Designing a minibinder against the copper chaperone PCu(A)C

The site on this Burkholderiales copper chaperone posed a mixed chemical problem. Its strands carried flexible methionines and aromatic rings, with arginines nearby and polar loops around them. A binder had to cover the greasy surface while accommodating the charges and hydrogen-bonding groups beside it.

Target sequence: MTFISCLMTLLKEKFMKDLFVMFLLLMASASVRAEVTIDNPWVRATVPQQKFTGAFMQITSSTPARLVAAQSPVAEHLEIHEMKMESGVMKMREVPGLSILPGKVVQLSPGGYHVMFMGLKHQVKDGDMVPIKLIFERPDRQNEVVEIKAIARPLNAGSEKSE

Starting binder, 89 residues: MPELRRERVGDSIIFTLILDGKTYRFRLPPGEERDRIFDELREAYERGDYDRALELAERLSEVLNRRNSMEDFAMALYLDELVREIRRE

Structure prediction before any mutation:
């Protein structure tokens, strides 16, 4: 009885310790999941006195999300725009939001969707790091705010490097 | 191969860029300096003077961006892609 009781106590303590370690590992694993991820953010540099520019990036999300707003201290207002052919010519139009579905990369590119800076306060120079706050709606959850710094690229650099 | 054209339609200029087999058109009001630089760019590119074409594309980009209009900015974004294509030539 005494030996068996001591052994059961030691096994019980070991089991509880192992369970606690497993719980901690599980909690740590959950905490490293990112809902919205921004890759390769950049801003088009400007000439002096230019009042508009664009930001471009790749967006992914592990859950359904919708980009609905953007903010930056370098401009008065940011808008989400789409480049679209209308009446035979290319037009930029503001859109109310951009859906991000799990498993799909959403490309913000000069010829597609992008974030427009309206009313730039100062010239954006090649190499500047431009802070951008992106605001995502999520179903039945609080909005997710993603803060990034986008590097300014020189005029005529285009979207992304290619071969 | 990129192609560049412009034509006057009423009180507007229609610019056409053909990039990677796709056609893009931009409607802008007349602008003497911009339109002249565009024509010079097209001519330099068509004769294979790519160094000159890149110089002219930079000048054209500066003119487009200085105008502070959404239409000029839209064209400037596609001019960036044209420059990338010329550099690969």
């Amino acid at each position: 009885m005494t030996f068996i009781s001591c052994l059961m106590t030691l096994l019980k303590e070991k089991f509880m310790k192992d369970l606690f370690v497993m719980f901690l590992l599980l909690m740590a694993s959950a905490s490293v999941r990112a809902e919205v991820t921004i890759d390769n953010p950049w801003v088009r540099a400007t000439v002096p006195q230019q009042k508009f520019t664009g930001a471009f990036m790749q967006i992914t999300s592990s859950t359904p999300a919708r980009l609905v707003a953007a903010q930056s201290p370098v401009a008065e207002h940011l808008e989400i725009h789409e480049m679209k052919m209308e009446s035979g010519v290319m037009k930029m139009r503001e859109v109310p939001g951009l859906s991000i579905l799990p498993g799909k990369v959403v490309q913000l590119s000069p010829g597609g969707y992008h974030v427009m800076f309206m009313g730039l306060k100062h010239q954006v120079k090649d190499g500047d790091m431009v802070p951008i706050k992106l605001i995502f709606e999520r179903p039945d959850r609080q909005n997710e705010v993603v803060e990034i710094k986008a590097i300014a690229r020189p005029l005529n650099a285009g979207s992304e490097k290619s071969e | 191969m990129p192609e560049l054209r412009r034509e006057r339609v009423g009180d507007s200029i229609i610019f056409t860029l053909i990039l990677d087999g796709k056609t893009y058109r931009f409607r802008l009001p007349p602008g003497e300096e911009r339109d002249r630089i565009f024509d010079e760019l097209r001519e330099a590119y068509e004769r294979g003077d790519y160094d000159r074409a890149l110089e002219l594309a930079e000048r054209l980009s500066e003119v487009l961006n200085r105008r502070n209009s959404m239409e000029d900015f839209a064209m400037a974004l596609y001019l960036d892609e044209l420059v990338r294509e010329i550099r690969r030539e």

All structures were modelled, so every effect on binding described here is a prediction and not a measurement. The starting design laid helix 3 across the target's methionines and paired strand 3 with the backbone of the target's Met90. It was the first baseline, the best design so far, on which each mutant was built and against which it was judged.

1. F26W/N65T/L77R/V83Y changed strand 3, helix 2 and helix 3. The binder's Phe26 had touched the target's Met90, and Asn65 had hydrogen-bonded to Arg44. Leu77 had rested against the target's Arg44, Met92 and Pro110, and Val83 against Asn156. The mutant was predicted to bind far worse and could not be placed reliably. An arginine in a largely greasy spot beside the target's Arg44 was a plausible cause, though no swap was tested alone.

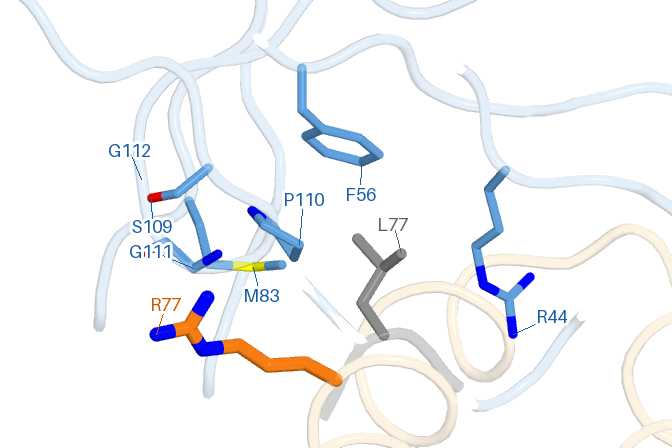
L77R laid onto the baseline's pose near the target's Arg44, Phe56 and Pro110, with the old side chain gray, the new one orange and target residues blue. Each close-up shows one of several predicted models, with close polar atoms joined by dashes; the description keeps to bonds found in a majority of the models.

2. E58A shortened a helix 2 glutamate that had only grazed the target's Asn156. Predicted binding was essentially unchanged, and the baseline stayed. Ala58 brushed the target's Asn156, Ala157 and Gly158, while the binder's Asp80 lost a hydrogen bond to the Asn156 backbone. The glutamate apparently contributed little in this pose.

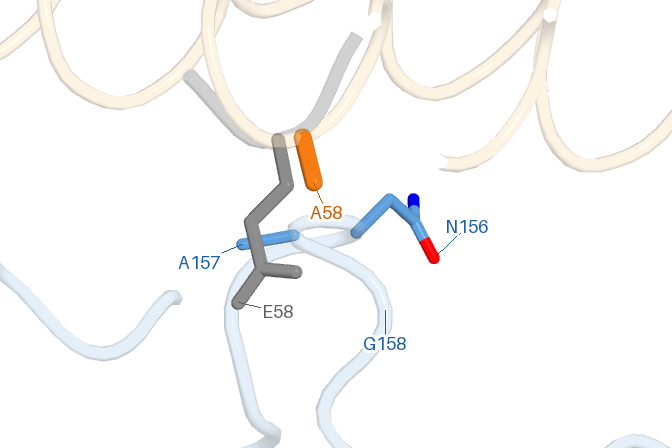
E58A beside the target's Asn156, Ala157 and Gly158.

3. R84D reversed a charge on helix 3, where Arg84 had touched the target's Gly158 and hydrogen-bonded to Ser159. This mutant came out ahead in the prediction and became the baseline. Asp84 kept those contacts and added hydrogen bonds to the backbone of the target's Ser159 and Glu160. A short carboxylate is a good acceptor for backbone amides, which probably outweighed the nearby negative charge of Glu160.

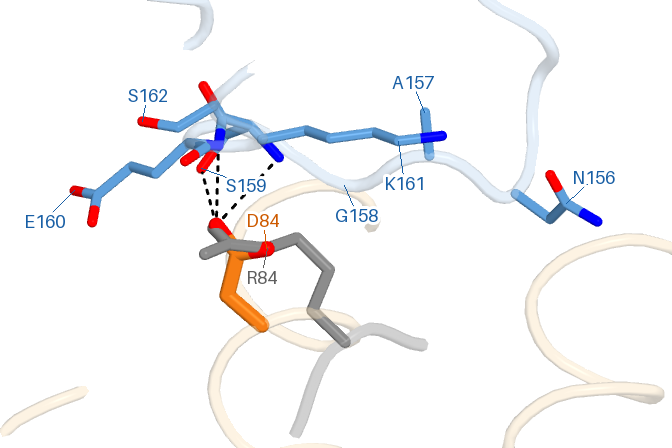
R84D along the target's loop from Asn156 to Ser162.

4. Y24W/E71D/D84N/R87K combined a swap on strand 3 with three on helix 3. The binder's Tyr24 had touched the target's Met90, and Glu71 had no lasting partner. Asp84 had bonded to the target's Ser159 and Glu160, and Arg87 to the backbone of Asn156 and Ala157. The swaps were predicted to impair binding and were dropped. Trp24 still met Met90, and Asp71 gained a salt bridge to the target's Lys91, but Asn84 only skimmed the loop and Lys87 let go. Losing those loop bonds may have cost more than the bridge returned.

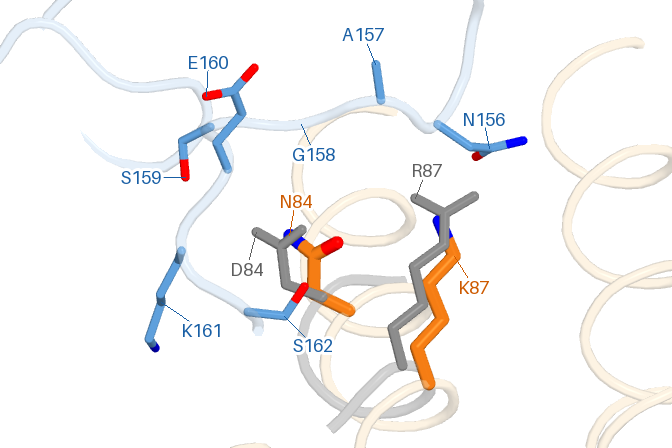
D84N and R87K near the target's Asn156, Ala157, Ser159 and Glu160.

5. E62D/F73I/E81R/R87N began on helix 2, where Glu62 had touched the target's Val47. On helix 3, Phe73 had covered the target's Thr53, Met92 and Met116, Glu81 had grazed Ser159, and Arg87 had bonded to the loop backbone. The mutant came out far behind in the prediction and was discarded. Asp62 kept Val47, and Ile73 met the target's Phe52 and both methionines, but Arg81 and Asn87 made only glancing contacts. The lost Arg87 bonds were one possible cause among several.

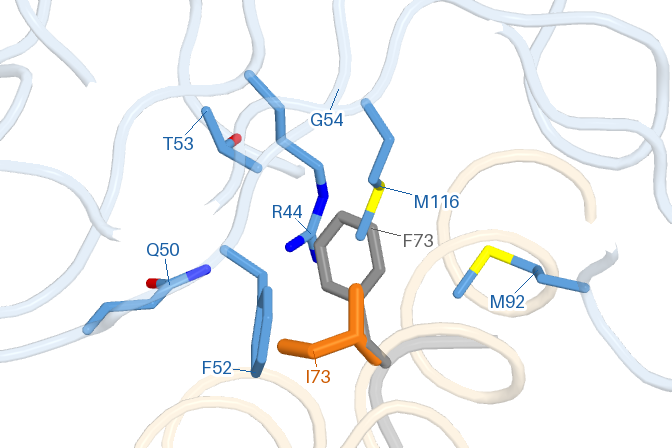
F73I among the target's Phe52, Thr53, Met92 and Met116.

6. R25N/R27A/R87V removed three binder arginines. On strand 3, Arg25 had touched the target's Val89 and paired with the Met90 backbone, while Arg27 had grazed Val89. Arg87 had held the backbone of the target's Asn156 and Ala157. Predicted binding was far worse, so the baseline stood. The strand pairing survived, Asn25 bonded to the target's Gly88 and Ala27 met Val89, but Val87 had no steady partner. Valine's side chain cannot donate hydrogen bonds, which may explain part of the loss.

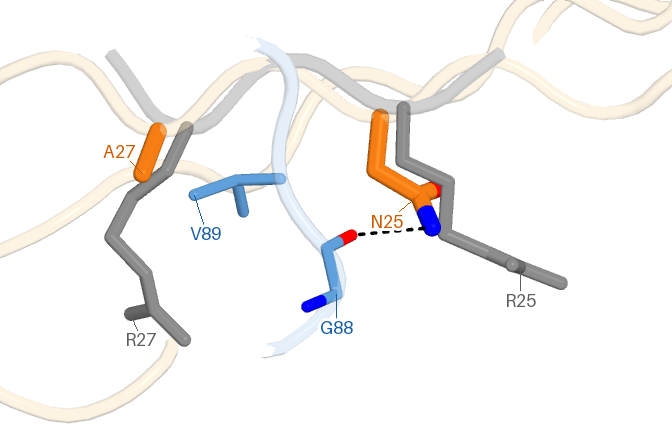
R25N and R27A beside the target's Gly88 and Val89.

7. D80E lengthened an acid on helix 3 by one carbon. Asp80 had formed a salt bridge with the target's Arg44 and lain against Gly158 and Ser159, bonding backbone to backbone with the serine. The swap was predicted to impair binding and was not kept. Glu80 retained the bridge, touched the target's Pro110 and bonded to the Gly158 backbone. However, the Ser159 contact went, as did the bond from the binder's Asp84 to Glu160. In this pose, the extra length seemed to unsettle the hold on the loop.

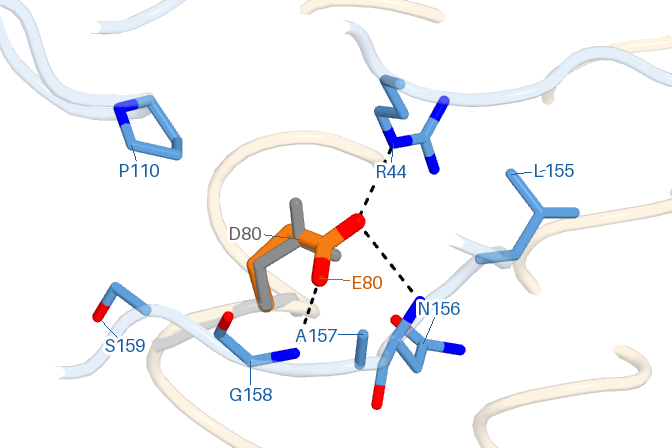
D80E among the target's Arg44, Pro110, Gly158 and Ser159.

8. R25F/S69R/F73A/Y78F changed strand 3, helix 3 and the loop before that helix. The binder's Arg25 had touched the target's Val89 and paired with Met90, Ser69 had grazed Phe52, and Phe73 had covered Thr53, Met92 and Met116. Tyr78 had met the target's Met83 and Met90 and bonded to the Gly111 backbone. The mutant was predicted to bind better and became the baseline. Phe25 added the target's Met85, Arg69 still grazed Phe52, Ala73 sat against that ring, and Phe78 kept Met83 and Gly111. Helix 2 gained hydrogen bonds to the target's Gln50 and Asn156 while losing those to Arg44. Less bulk at position 73 may have let the binder settle differently, but no swap could be credited alone.

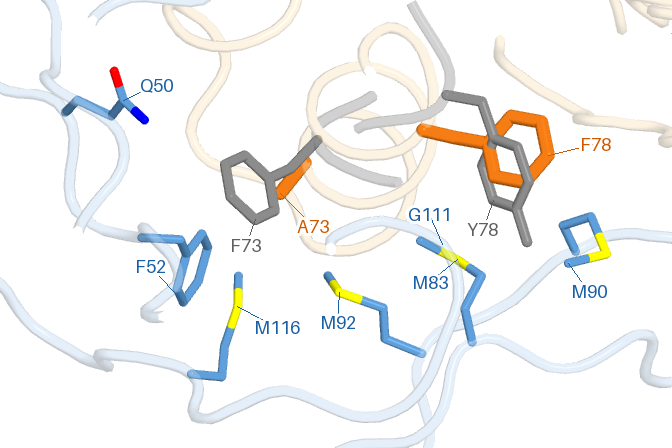
F73A and Y78F near the target's Phe52, Met83, Met92, Gly111 and Met116.

9. D80E was tried on the new baseline, where Asp80 of helix 3 had bridged to the target's Arg44 and touched Pro110. The mutant came out level in the prediction and was not adopted. Glu80 bridged to both Arg44 and Arg153 of the target and lay against Trp42, Pro110 and Leu155. The longer chain apparently fitted this pose more comfortably than the earlier one, yet its extra contacts brought no clear gain.

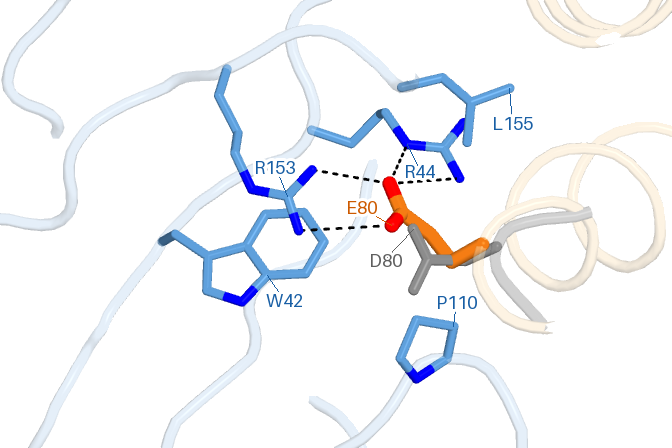
D80E among the target's Trp42, Arg44, Pro110, Arg153 and Leu155.

10. F25K/R27E/E58R/F78L altered both rings and charges. On strand 3, Phe25 had touched the target's Met85 and Val89, and Arg27 had touched Val89. Glu58 of helix 2 had bonded to the target's Asn156, and Phe78 of helix 3 had met Met83 and Gly111. Predicted binding hardly moved, and the baseline was retained. Lys25 lost Met85 but kept the backbone pairing, Arg58 rested against Asn156, and Glu27 and Leu78 made only faint contacts. Either the old side chains were dispensable, or new contacts, such as the binder's Glu81 bonding to Gly111, compensated.

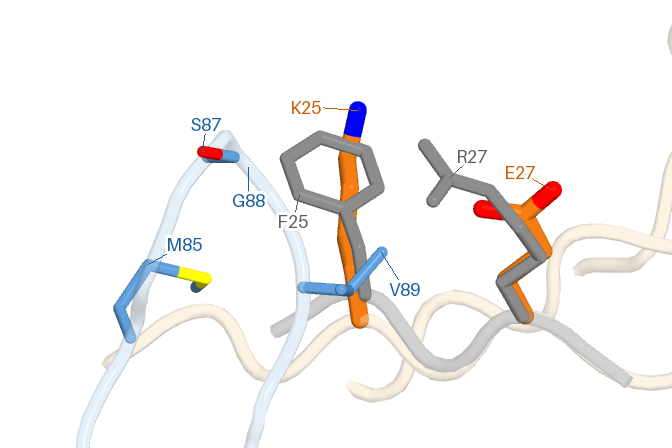
F25K and R27E near the target's Met85, Gly88 and Val89.

11. F26Y/E55Y/A57S added hydroxyl groups on strand 3 and helix 2. The binder's Phe26 had rested against the target's Met90, while Glu55 and Ala57 had skimmed Asn156 and Leu155, respectively. The swaps were predicted to impair binding severely and were dropped. Tyr26 left Met90 and only brushed the target's Met83, Tyr55 found no steady partner, and Ser57 still skimmed Leu155. The binder's Leu77 and Phe78 also lost methionine contacts. A polar tip at position 26 may have disturbed the greasy packing, although it was not tested alone.

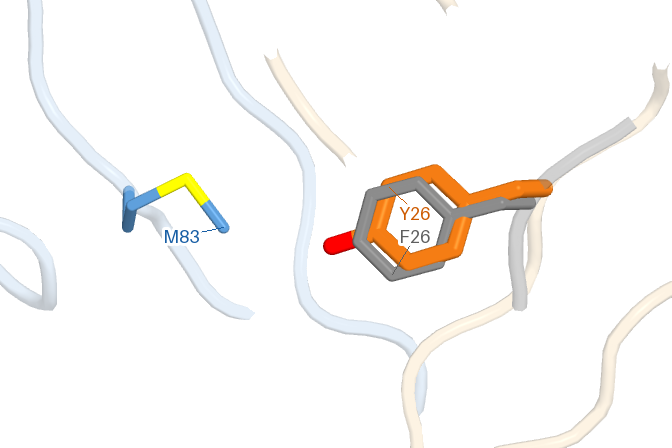
F26Y near the target's Met83, with the old binder laid onto the new pose.

12. M70L replaced a helix 3 methionine that had nestled among the target's Phe52, His81, Met92 and Met118. The mutant was predicted to bind about as well as the baseline, which stayed. Leu70 reached only Phe52 and Met118. Hydrophobic cover of those residues seemed sufficient, even from a shorter, branched side chain.

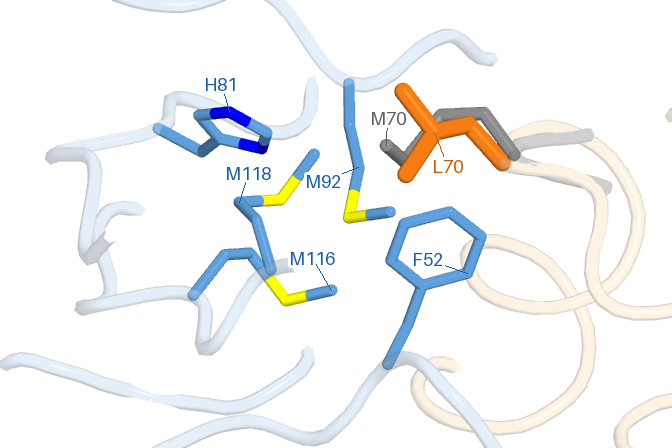
M70L among the target's Phe52, His81, Met92 and Met118.

13. L79K introduced a charge on helix 3, where Leu79 had lain against the target's Leu155. The mutant fell far behind in the prediction and was discarded. No trustworthy pose emerged. Lysine probably spoiled a contact between leucines, and it may also have disturbed the binder's own helix packing.

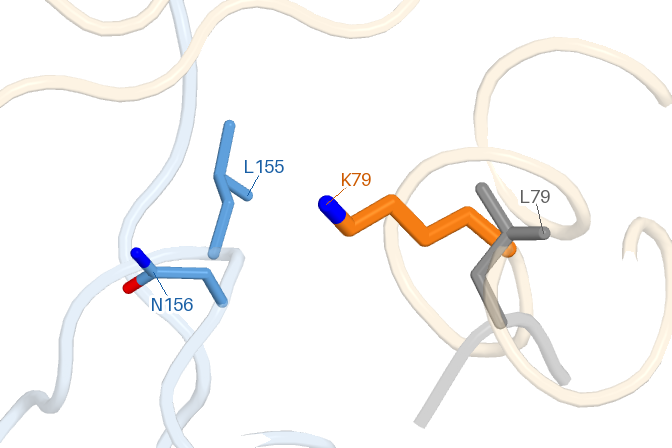
L79K near the target's Leu155 and Asn156.

14. E55R/E62R/N68S/D80N removed three acids and shortened a loop residue. On helix 2, Glu55 had grazed the target's Asn156 and Glu62 had touched Val47. The loop's Asn68 had bonded to the backbone of the target's Gln49 and Lys51, and Asp80 of helix 3 had bridged to Arg44. The mutant was predicted to bind far worse, had no reliable pose and was dropped. A more positive binder lacking that salt bridge likely suited the target's arginines poorly, and serine may have been too short for Asn68's bonds.

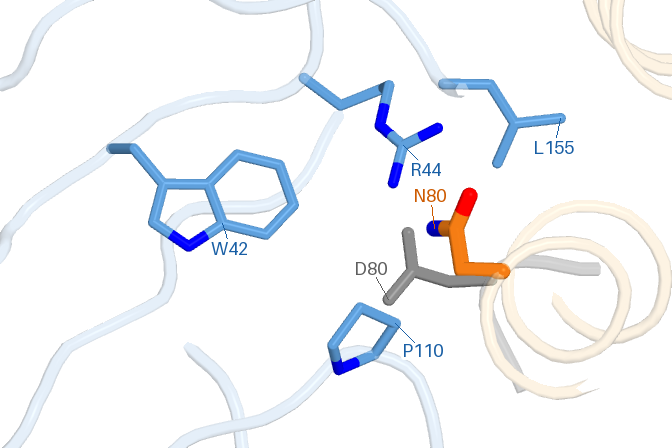
D80N laid onto the baseline's pose near the target's Trp42, Arg44, Pro110 and Leu155.

15. M1G/E62D/D80E changed the binder's first residue, which had no steady target contact, and two acids. Glu62 of helix 2 had touched the target's Val47, and Asp80 of helix 3 had bridged to Arg44 and touched Pro110. Together the swaps were predicted to improve binding, and the mutant became the baseline. Gly1 stayed clear of the target, Asp62 kept Val47, and Glu80 again reached Trp42, Arg153 and Leu155 as well as its old partners. D80E alone had been neutral on the same baseline, so the other swaps presumably contributed, though their contacts did not show how.

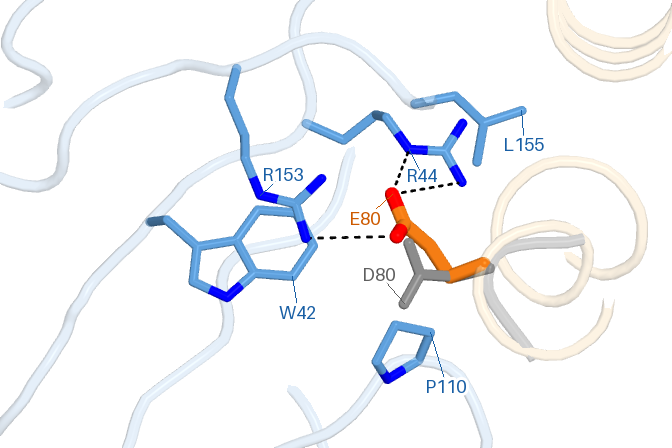
D80E with the target's Trp42, Arg44, Pro110, Arg153 and Leu155.

16. L54F/A57V/M70Q/L77F changed helices 2 and 3. The binder's Leu54 had made a backbone hydrogen bond with the target's Asn156, and Ala57 had grazed Leu155. Met70 had sat among the target's Phe52, His81, Met92 and Met118, and Leu77 against Arg44, Gly54, Phe56 and Met116. The mutant came out far behind in the prediction, without a dependable pose, and was discarded. Crowding at position 77 and a polar amide at position 70 were both plausible causes.

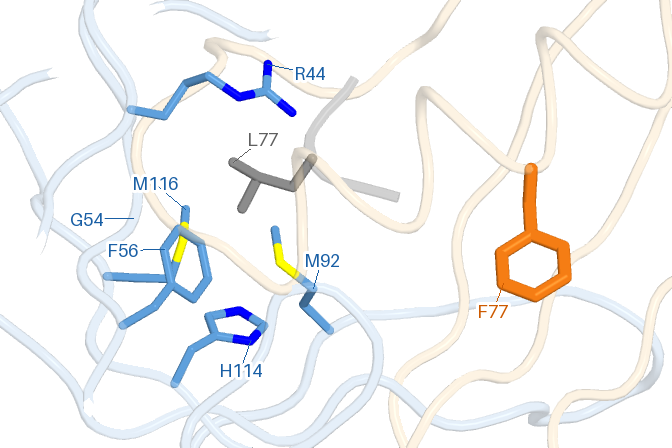
L77F laid onto the baseline's pose near the target's Arg44, Gly54, Phe56 and Met116.

The best design overall was mutant 15, which carried M1G/R25F/E62D/S69R/F73A/Y78F/D80E/R84D. It was predicted to bind far better than the start, with a confidently modelled interface.

Final binder: GPELRRERVGDSIIFTLILDGKTYFFRLPPGEERDRIFDELREAYERGDYDRALELAERLSDVLNRRNRMEDAAMALFLEELVDEIRRE

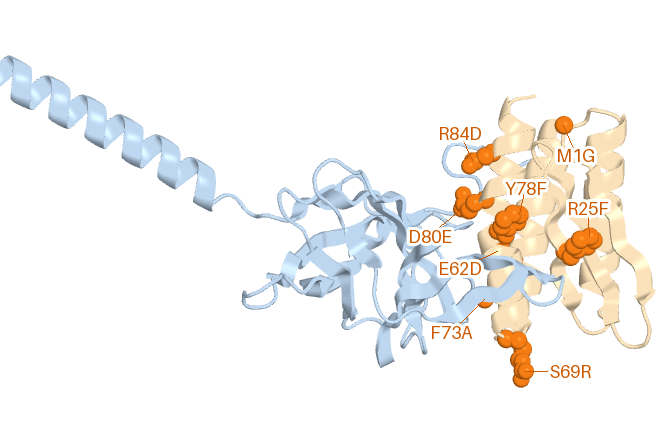
The final complex, with the target pale blue, the binder pale orange and the side chains that differ from the start shown as orange spheres.

The predictions favored a hydrophobic helix 3 face over the target's methionines and Phe52. That meant methionine or leucine at binder position 70, small alanines at 73 and 74, leucine at 77, and phenylalanine or possibly leucine at 78. Leu79 against the target's Leu155 had the clearest support from a single swap. Strand 3 paired with the target's Met90 through the backbone of position 25, which tolerated different side chains, while Tyr24 and Phe26 covered the methionine itself.

Around this core, the predictions favored an acid at binder position 80 facing the target's Arg44, with the better length depending on the rest of the design. Asn68 and Arg87 held the flanking loops, and every mutant that replaced either came out behind, though always with other swaps. Asp84 helped when introduced but made no steady contact in the final pose. The changes to avoid were a charge at 79 and, less certainly, charge or bulk at 77, polarity at 70, tryptophan or tyrosine at 26, and loss of the acid at 80.